# Nanobody variants against an Absicoccus exonuclease

The target is an exonuclease from Absicoccus.

Target sequence: MIDTYVAFDVETPNTRNDRMSAIGIAVIKKNQIADTFYTLINPETYFNAFHMELTHIGPQTVKHAPTFKQAWPTLETYLDQGILLAHNATFDIHVLLFCLKTYHIPWKSYIDYADTVRIGKACYPELENHRLNTMCDALGIPLNHHNALSDAKACASLFTNFYEQINTDYYIRTFDVAQNKTLKPWQ

Starting nanobody, numbered sequentially like the target: QLQLVESGGGLVQPGGSLRLSCEASGFTFSDSAMGWYRQAPGKQRELVAFINFTGITNYADSVKGRFTISRDNAKNTVYLQMNSLRPEDTAIYYCAKSKRGTLSDDESFVDYWGKGTPVTVSS

Structure prediction before any mutation:
């Protein structure tokens, strides 16, 4: 029985989306946030001015931060705890997988995940949109948007609300890493 | 109930050695970057050394080769071994816990400070 979910969110230094500059994680057990983790990551690549303005993370901010390779053994211990959650989840999953590929790090062949945008549309269809800030405002969840830890905790808090309303198991999908796509559910 | 408790400071002659300890509680120590700052009289507090959660260390240029930071995750303790001490190392030394996976002279990276332990290097 899966009862652990792992919300995560990444910041990126540029539009290549093959590196990250920060990661935030919130672990849900028994439908409560049980643990969190955050680190800056030295992406070992350039930063766009737009991304620096958006995230407030630049070359000086990450000068002495761990690289993705250095951080991975710790990240893996969090990300392997359960079903991954993210808001617009294919973006964060693709960045994570590109980081693993860039640094030649093996992981799992299949990723079980749920997208809190999809669940939010099912639970709150009358909202104007299902962006993280719109959902958080509607539900009274605090958000410092474009901070990876705040965004991951907000994603987790949304999920704990959804979990009490619907059967969230229907929204779990499996991403096939080798095919670079989400598998279709059984018929 | 975060706590950082420093010990090991004192009076020492130039060229001598001291080992500072900082025992931590109230958080997951092994996942945190930990460090030492110091503040000499009339000066701004400065980063001396840190060790991140991966075990990688960094040092201020003024202490490289003389100071060594280490951690013992089983004891929730970070250490600063200070060798070849000079009068300019005289300061209050503060243990610090990062909230960002690293530390810098920008103290907004620090989540929690110890109370400090004084070190005096004089003949």
């Amino acid at each position: 029985m899966i009862d652990t979910y792992v919300a995560f969110d990444v910041e990126t230094p540029n539009t290549r989306n093959d590196r990250m500059s920060a990661i935030g994680i919130a672990v849900i057990k028994k439908n409560q946030i049980a643990d969190t983790f955050y680190t800056l990551i030295n992406p070992e690549t350039y930063f766009n001015a737009f991304h620096m303005e958006l995230t407030h993370i630049g070359p000086q901010t990450v000068k002495h931060a761990p690289t993705f390779k250095q951080a991975w053994p710790t990240l893996e211990t969090y990300l392997d705890q359960g079903i991954l959650l993210a808001h617009n989840a294919t973006f964060d999953i693709h960045v994570l997988l590109f980081c693993l590929k860039t640094y030649h790090i093996p992981w799992k062949s299949y990723i079980d995940y749920a997208d809190t945008v999809r669940i939010g549309k099912a639970c709150y269809p009358e909202l104007e949109n299902h962006r993280l800030n719109t959902m958080c405002d509607a539900l009274g969840i605090p958000l410092n948007h474009h901070n990876a830890l705040s965004d991951a905790k907000a994603c987790a808090s949304l999920f704990t609300n959804f979990y009490e309303q619907i059967n969230t198991d229907y929204y779990i999908r499996t991403f096939d890493v080798a095919q670079n796509k989400t598998l279709k559910p059984w018929q | 109930q975060l706590q950082l408790v420093e010990s090991g400071g004192g009076l020492v002659q130039p060229g001598g050695s001291l080992r500072l300890s900082c025992e931590a509680s109230g958080f997951t120590f092994s996942d945190s970057a930990m460090g030492w700052y110091r503040q000499a009289p009339g000066k701004q507090r400065e980063l001396v050394a840190f060790i991140n959660f991966t075990g990688i260390t960094n040092y201020a240029d003024s202490v490289k080769g003389r100071f060594t930071i280490s951690r013992d995750n089983a004891k929730n303790t970070v250490y600063l071994q200070m060798n070849s001490l000079r009068p300019e190392d005289t300061a209050i030394y503060y243990c610090a816990k990062s909230k960002r996976g690293t530390l810098s002279d920008d103290e907004s990276f620090v989540d929690y400070w110890g109370k400090g332990t004084p070190v005096t290097v004089s003949s």

All structures and outcomes here are computed: a prediction, not an assay, decides each comparison.

## Step 1: Thr102 to Tyr

With Thr102 to Tyr in CDR3, the predicted interface is far worse than that of the parent sequence, the best design so far. Thr102 hydrogen-bonds to the backbone of target His64 and rests against target Ala65, whereas the variant has no reliable pose. Tyrosine probably holds its hydroxyl too far out to keep that bond. Thr102 stays.

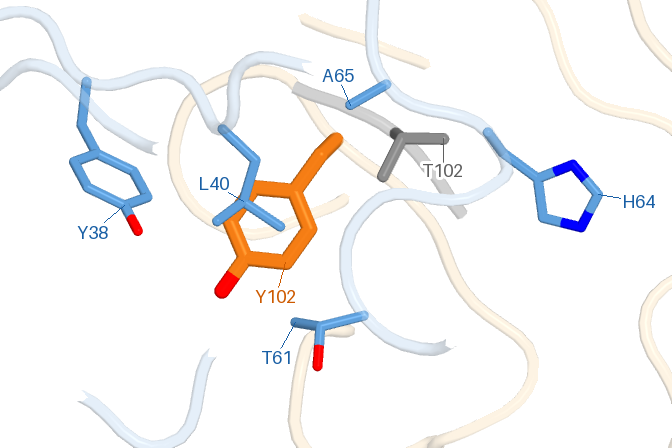
Thr102 to Tyr, with the old side chain gray, the new one orange, and target Tyr38, Leu40, Thr61, His64 and Ala65 blue. Dashes in these pictures mark polar contacts in a single prediction; some don't hold up in repeat predictions, and the text doesn't count them.

## Step 2: Phe50 to Tyr

Phe50 to Tyr modifies CDR2, and predicted affinity falls sharply. Phe50 lies against target His64, but with tyrosine the binder cannot be placed confidently. The only addition is a hydroxyl, which may lack room or a hydrogen-bond partner. The edit is dropped.

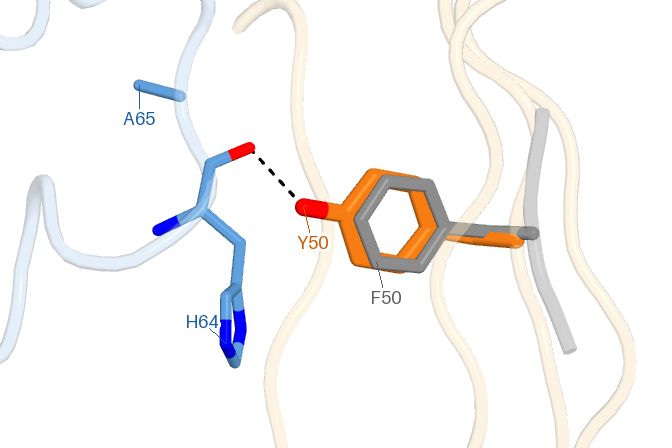
Phe50 to Tyr beside target His64 and Ala65.

## Step 3: Phe53 to Lys

In the presence of Phe53 to Lys in CDR2, modelled binding appears greatly diminished. The parent's ring sits among target Phe37, Thr39, Pro66, Ala71 and Thr74, and the variant has no dependable pose. Lysine likely puts a charge into a largely nonpolar patch while giving up the ring's packing. Phe53 stays.

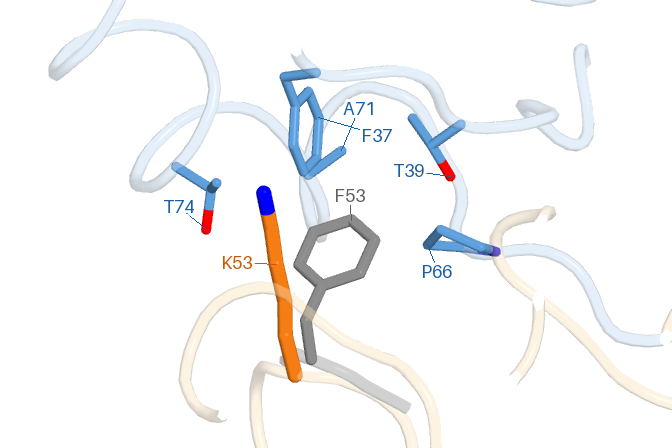
Phe53 to Lys, laid onto the parent's pose, with target Phe37, Thr39, Pro66, Ala71 and Thr74.

## Step 4: Asp31 to Phe

Predicted affinity following Asp31 to Phe in CDR1 turns out much lower. Asp31 contacts target Phe37 and Tyr78 and hydrogen-bonds to the latter. A ring might seem to suit these aromatic neighbours, but the variant's placement is uncertain, perhaps because of the added bulk. The parent sequence is kept.

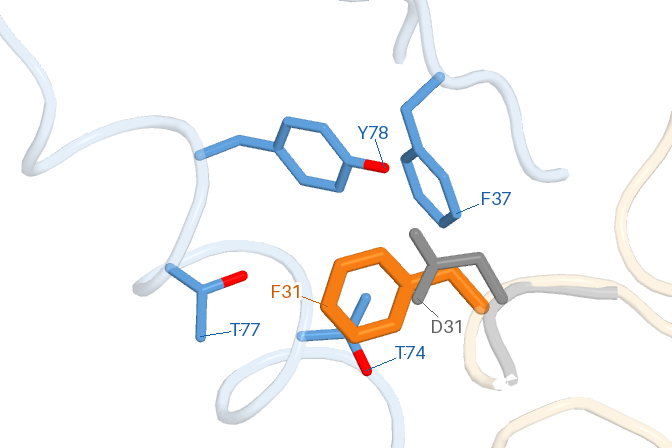
Asp31 to Phe near target Phe37, Thr74, Thr77 and Tyr78.

## Step 5: Thr102 to Phe

The computed interface for Thr102 to Phe in CDR3 is far worse than the parent's. No trustworthy pose emerges, and phenylalanine has no hydroxyl to offer the backbone of target His64. Both aromatic replacements fare badly, suggesting that this spot needs a small, polar side chain. Thr102 is retained.

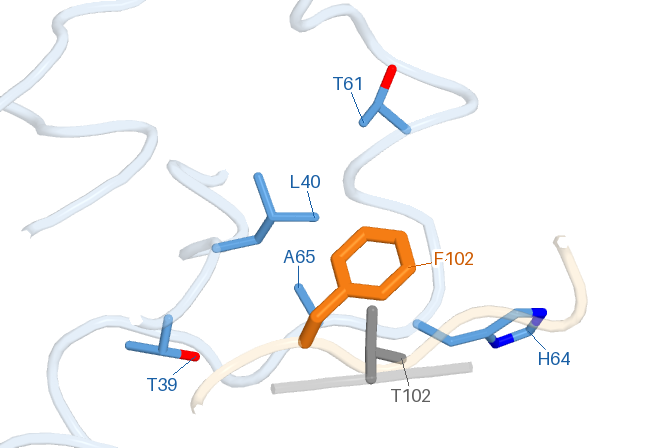
Thr102 to Phe, overlaid on the parent's pose, with target Thr39, Leu40, Thr61, His64 and Ala65.

## Step 6: Asp31 to Tyr and Ile56 to Asn

Asp31 to Tyr in CDR1 and Ile56 to Asn in CDR2 come together, and expected affinity falls. In the parent, Asp31 bonds to target Tyr78 and Ile56 leans on target Gln70; the variant's contacts are uncertain. Extra bulk at 31 or lost nonpolar surface at 56 could be responsible, but their effects cannot be separated. Neither edit is kept.

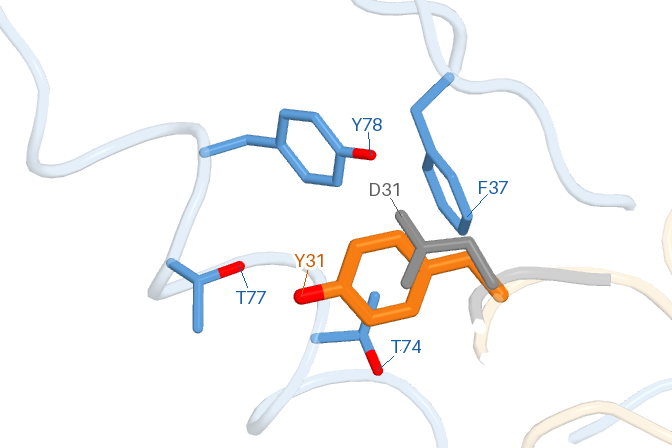
Asp31 to Tyr with target Phe37, Thr74, Thr77 and Tyr78.

## Step 7: Phe53 to Leu

With Phe53 to Leu in CDR2, predicted binding appears much weaker. The five-residue target patch that holds the ring, including Phe37 and Pro66, now has no confidently placed partner. Since leucine is also nonpolar, the ring's size and flat shape probably matter as well as its hydrophobicity. Phe53 remains.

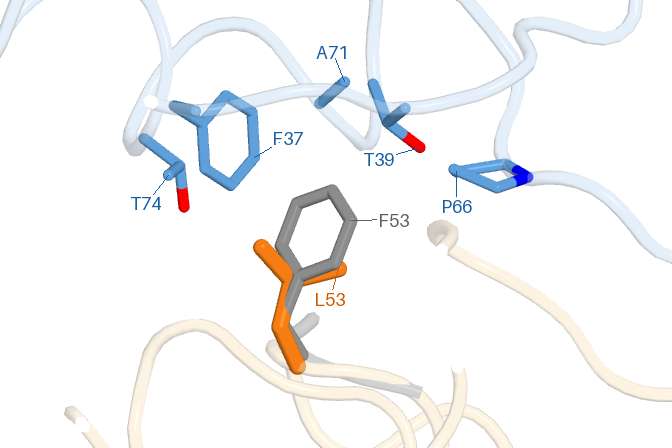
Phe53 to Leu, superimposed on the parent's pose, with target Phe37, Thr39, Pro66, Ala71 and Thr74.

## Step 8: Asn52 to Leu

Computed affinity after Asn52 to Leu in CDR2 turns out higher. Asparagine only grazes target Pro66, while leucine packs against it, plausibly a better match for proline's nonpolar ring. Elsewhere, binder Thr102 gains packing against target His64, and binder Phe109 reaches target Thr61. Leu52 joins the parent sequence.

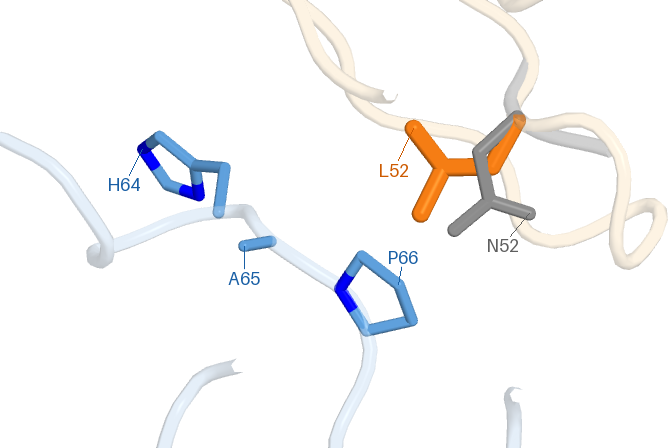
Asn52 to Leu beside target His64, Ala65 and Pro66.

## Step 9: Gly101 to Ile

The interface for Gly101 to Ile in CDR3 is predicted to be far worse than the new parent's. Glycine lightly brushes target Tyr38, Thr39 and Pro66, and the variant has no reliable placement. A branched side chain may not fit here, or the loop may depend on glycine's backbone freedom. Gly101 stays.

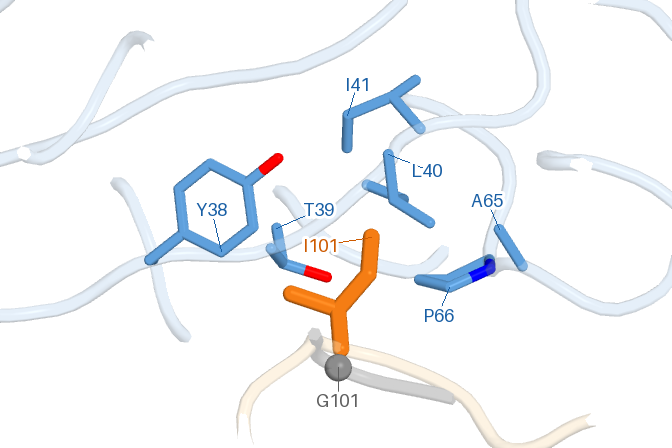
Gly101 to Ile, laid onto the parent's pose, with target Tyr38, Thr39, Leu40, Ile41, Ala65 and Pro66.

## Step 10: Asp31 to Ser

Asp31 to Ser alters CDR1, and modelled affinity rises. Serine keeps the contact with target Phe37 and the hydrogen bond to target Tyr78, though it no longer packs against that tyrosine. A small, neutral side chain may be easier to hold beside these rings than a carboxylate, which is costly to strip of water. Ser31 is carried forward.

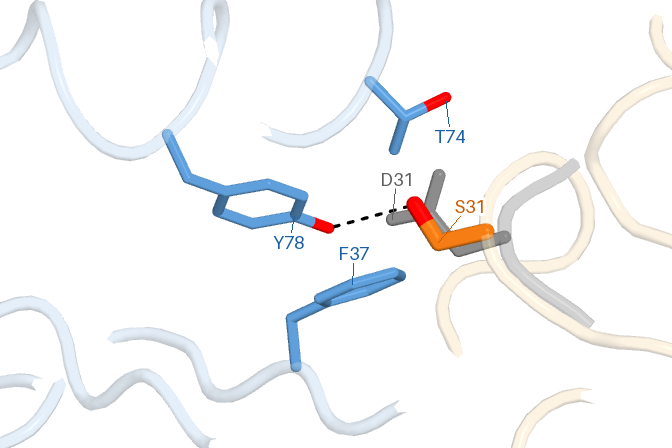
Asp31 to Ser with target Phe37, Thr74 and Tyr78.

## Step 11: Ser31 to Phe

In the presence of Ser31 to Phe in CDR1, predicted binding appears diminished. The ring touches target Phe37, Thr74 and Tyr78, but the hydrogen bond is gone. Wider contact does not help, which fits the idea that bulk is poorly tolerated here. Ser31 stays.

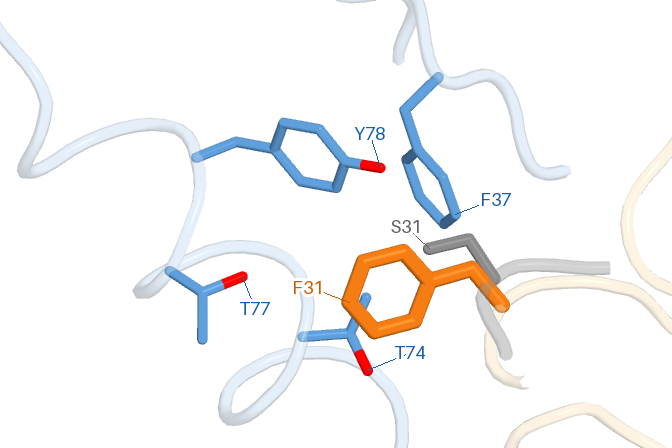
Ser31 to Phe with target Phe37, Thr74, Thr77 and Tyr78.

## Step 12: Arg100 to Leu

Expected affinity following Arg100 to Leu in CDR3 turns out lower. Both residues lie against target Tyr38 and Leu40 and form a backbone-to-backbone hydrogen bond with Leu40. Binder Phe109 loses its contact with target Leu40, but the contacts do not clearly explain the drop; the position may prefer a polar side chain. The edit is discarded.

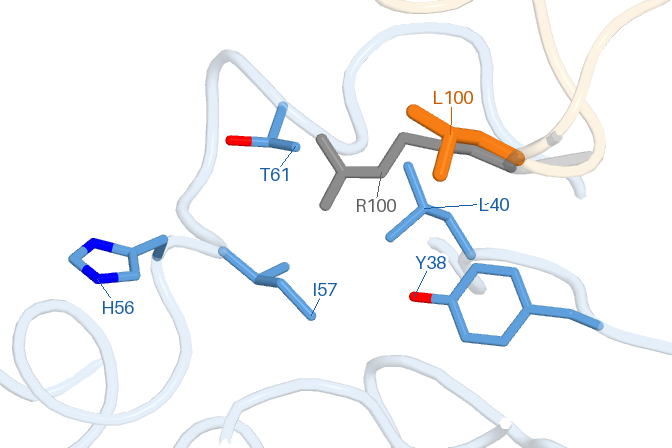
Arg100 to Leu with target Tyr38, Leu40, His56, Ile57 and Thr61.

## Step 13: Ser31 to Thr

The predicted interface for Ser31 to Thr in CDR1 is about equal to the parent's. Threonine keeps the contact with target Phe37 and trades the hydrogen bond to target Tyr78 for packing. This suggests that being small and uncharged matters more than that particular bond. The parent keeps Ser31.

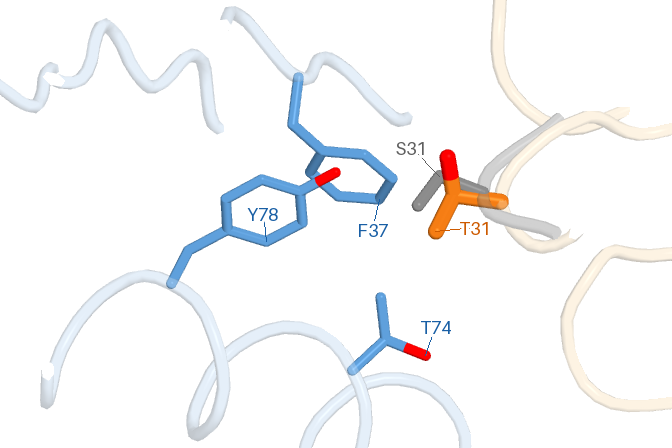
Ser31 to Thr beside target Phe37, Thr74 and Tyr78.

## Step 14: Ala33 to Thr and Arg100 to Asn

The binder takes Ala33 to Thr in CDR1 with Arg100 to Asn in CDR3, and its computed affinity rises. Position 33 has no consistent target contact before or after. Asn100 preserves arginine's contacts with target Tyr38 and Leu40, including the backbone bond.

Binder Ser31 gains packing against target Tyr78, while binder Thr102 and Phe109 stop packing against target His64 and Leu40, respectively. The Phe109 loss also occurs in step 12, so it seems not to decide either outcome. These shifts do not readily explain the gain, and neither edit can be credited alone. Both are carried forward.

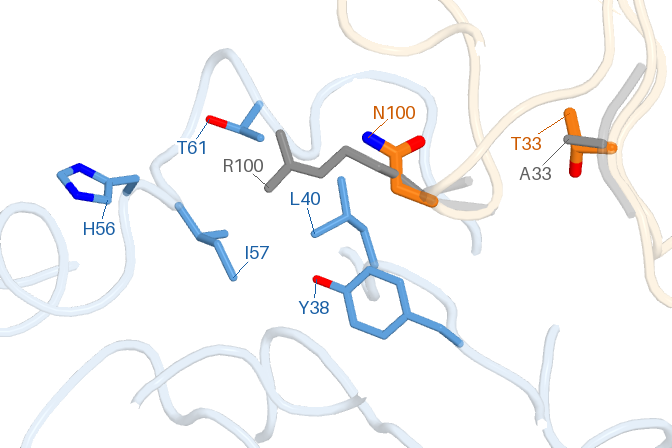
Arg100 to Asn and Ala33 to Thr, with target Tyr38, Leu40, His56, Ile57 and Thr61.

## Step 15: Asn100 to Thr

With Asn100 to Thr in CDR3, modelled binding appears essentially unaffected. Threonine keeps the backbone bond and packing with target Leu40 but gives up target Tyr38, so that contact seems dispensable here. Asn100 stays.

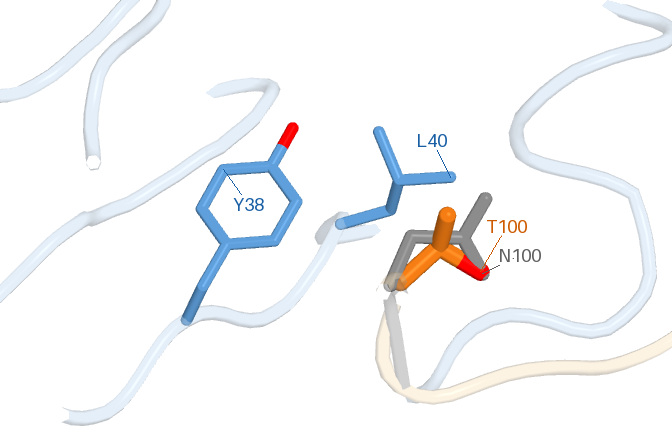
Asn100 to Thr beside target Tyr38 and Leu40.

## Asp31 to Ser, Ala33 to Thr, Asn52 to Leu and Arg100 to Asn together

The best design overall comes from step 14 and carries these four edits. Its interface is confidently modelled, and it is predicted to bind far better than the start.

Final sequence: QLQLVESGGGLVQPGGSLRLSCEASGFTFSSSTMGWYRQAPGKQRELVAFILFTGITNYADSVKGRFTISRDNAKNTVYLQMNSLRPEDTAIYYCAKSKNGTLSDDESFVDYWGKGTPVTVSS

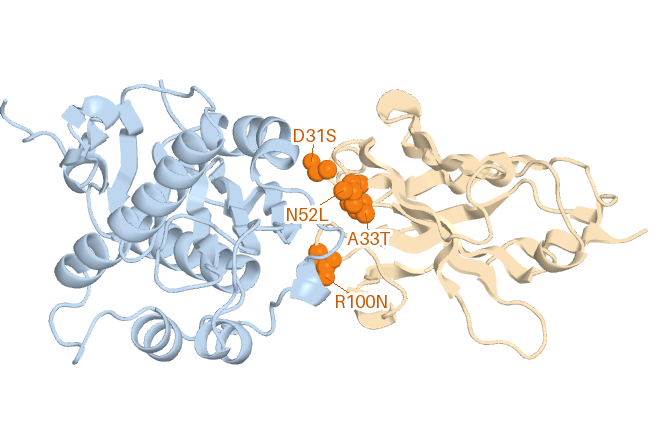
The whole final complex, with the target pale blue, the binder pale orange and the side chains that differ from the start as orange spheres.

The predictions favor an interface built around CDR2. Binder Phe53 covers the patch formed by target Phe37, Thr39, Pro66, Ala71 and Thr74. Nonpolar Leu52 meets target Pro66, Phe50 meets target His64, and Thr54 and Ile56 rest against target Gln70.

Around this core, they favor a small, neutral serine or threonine at binder position 31, glycine at 101, and threonine at 102 to bond with the backbone of target His64. Binder position 100 holds target Leu40 through a backbone bond, with polar asparagine and threonine serving about equally.

The predictions argue against aromatic rings at binder positions 31 and 102, tyrosine at 50, lysine or leucine at 53, leucine at 100 and isoleucine at 101.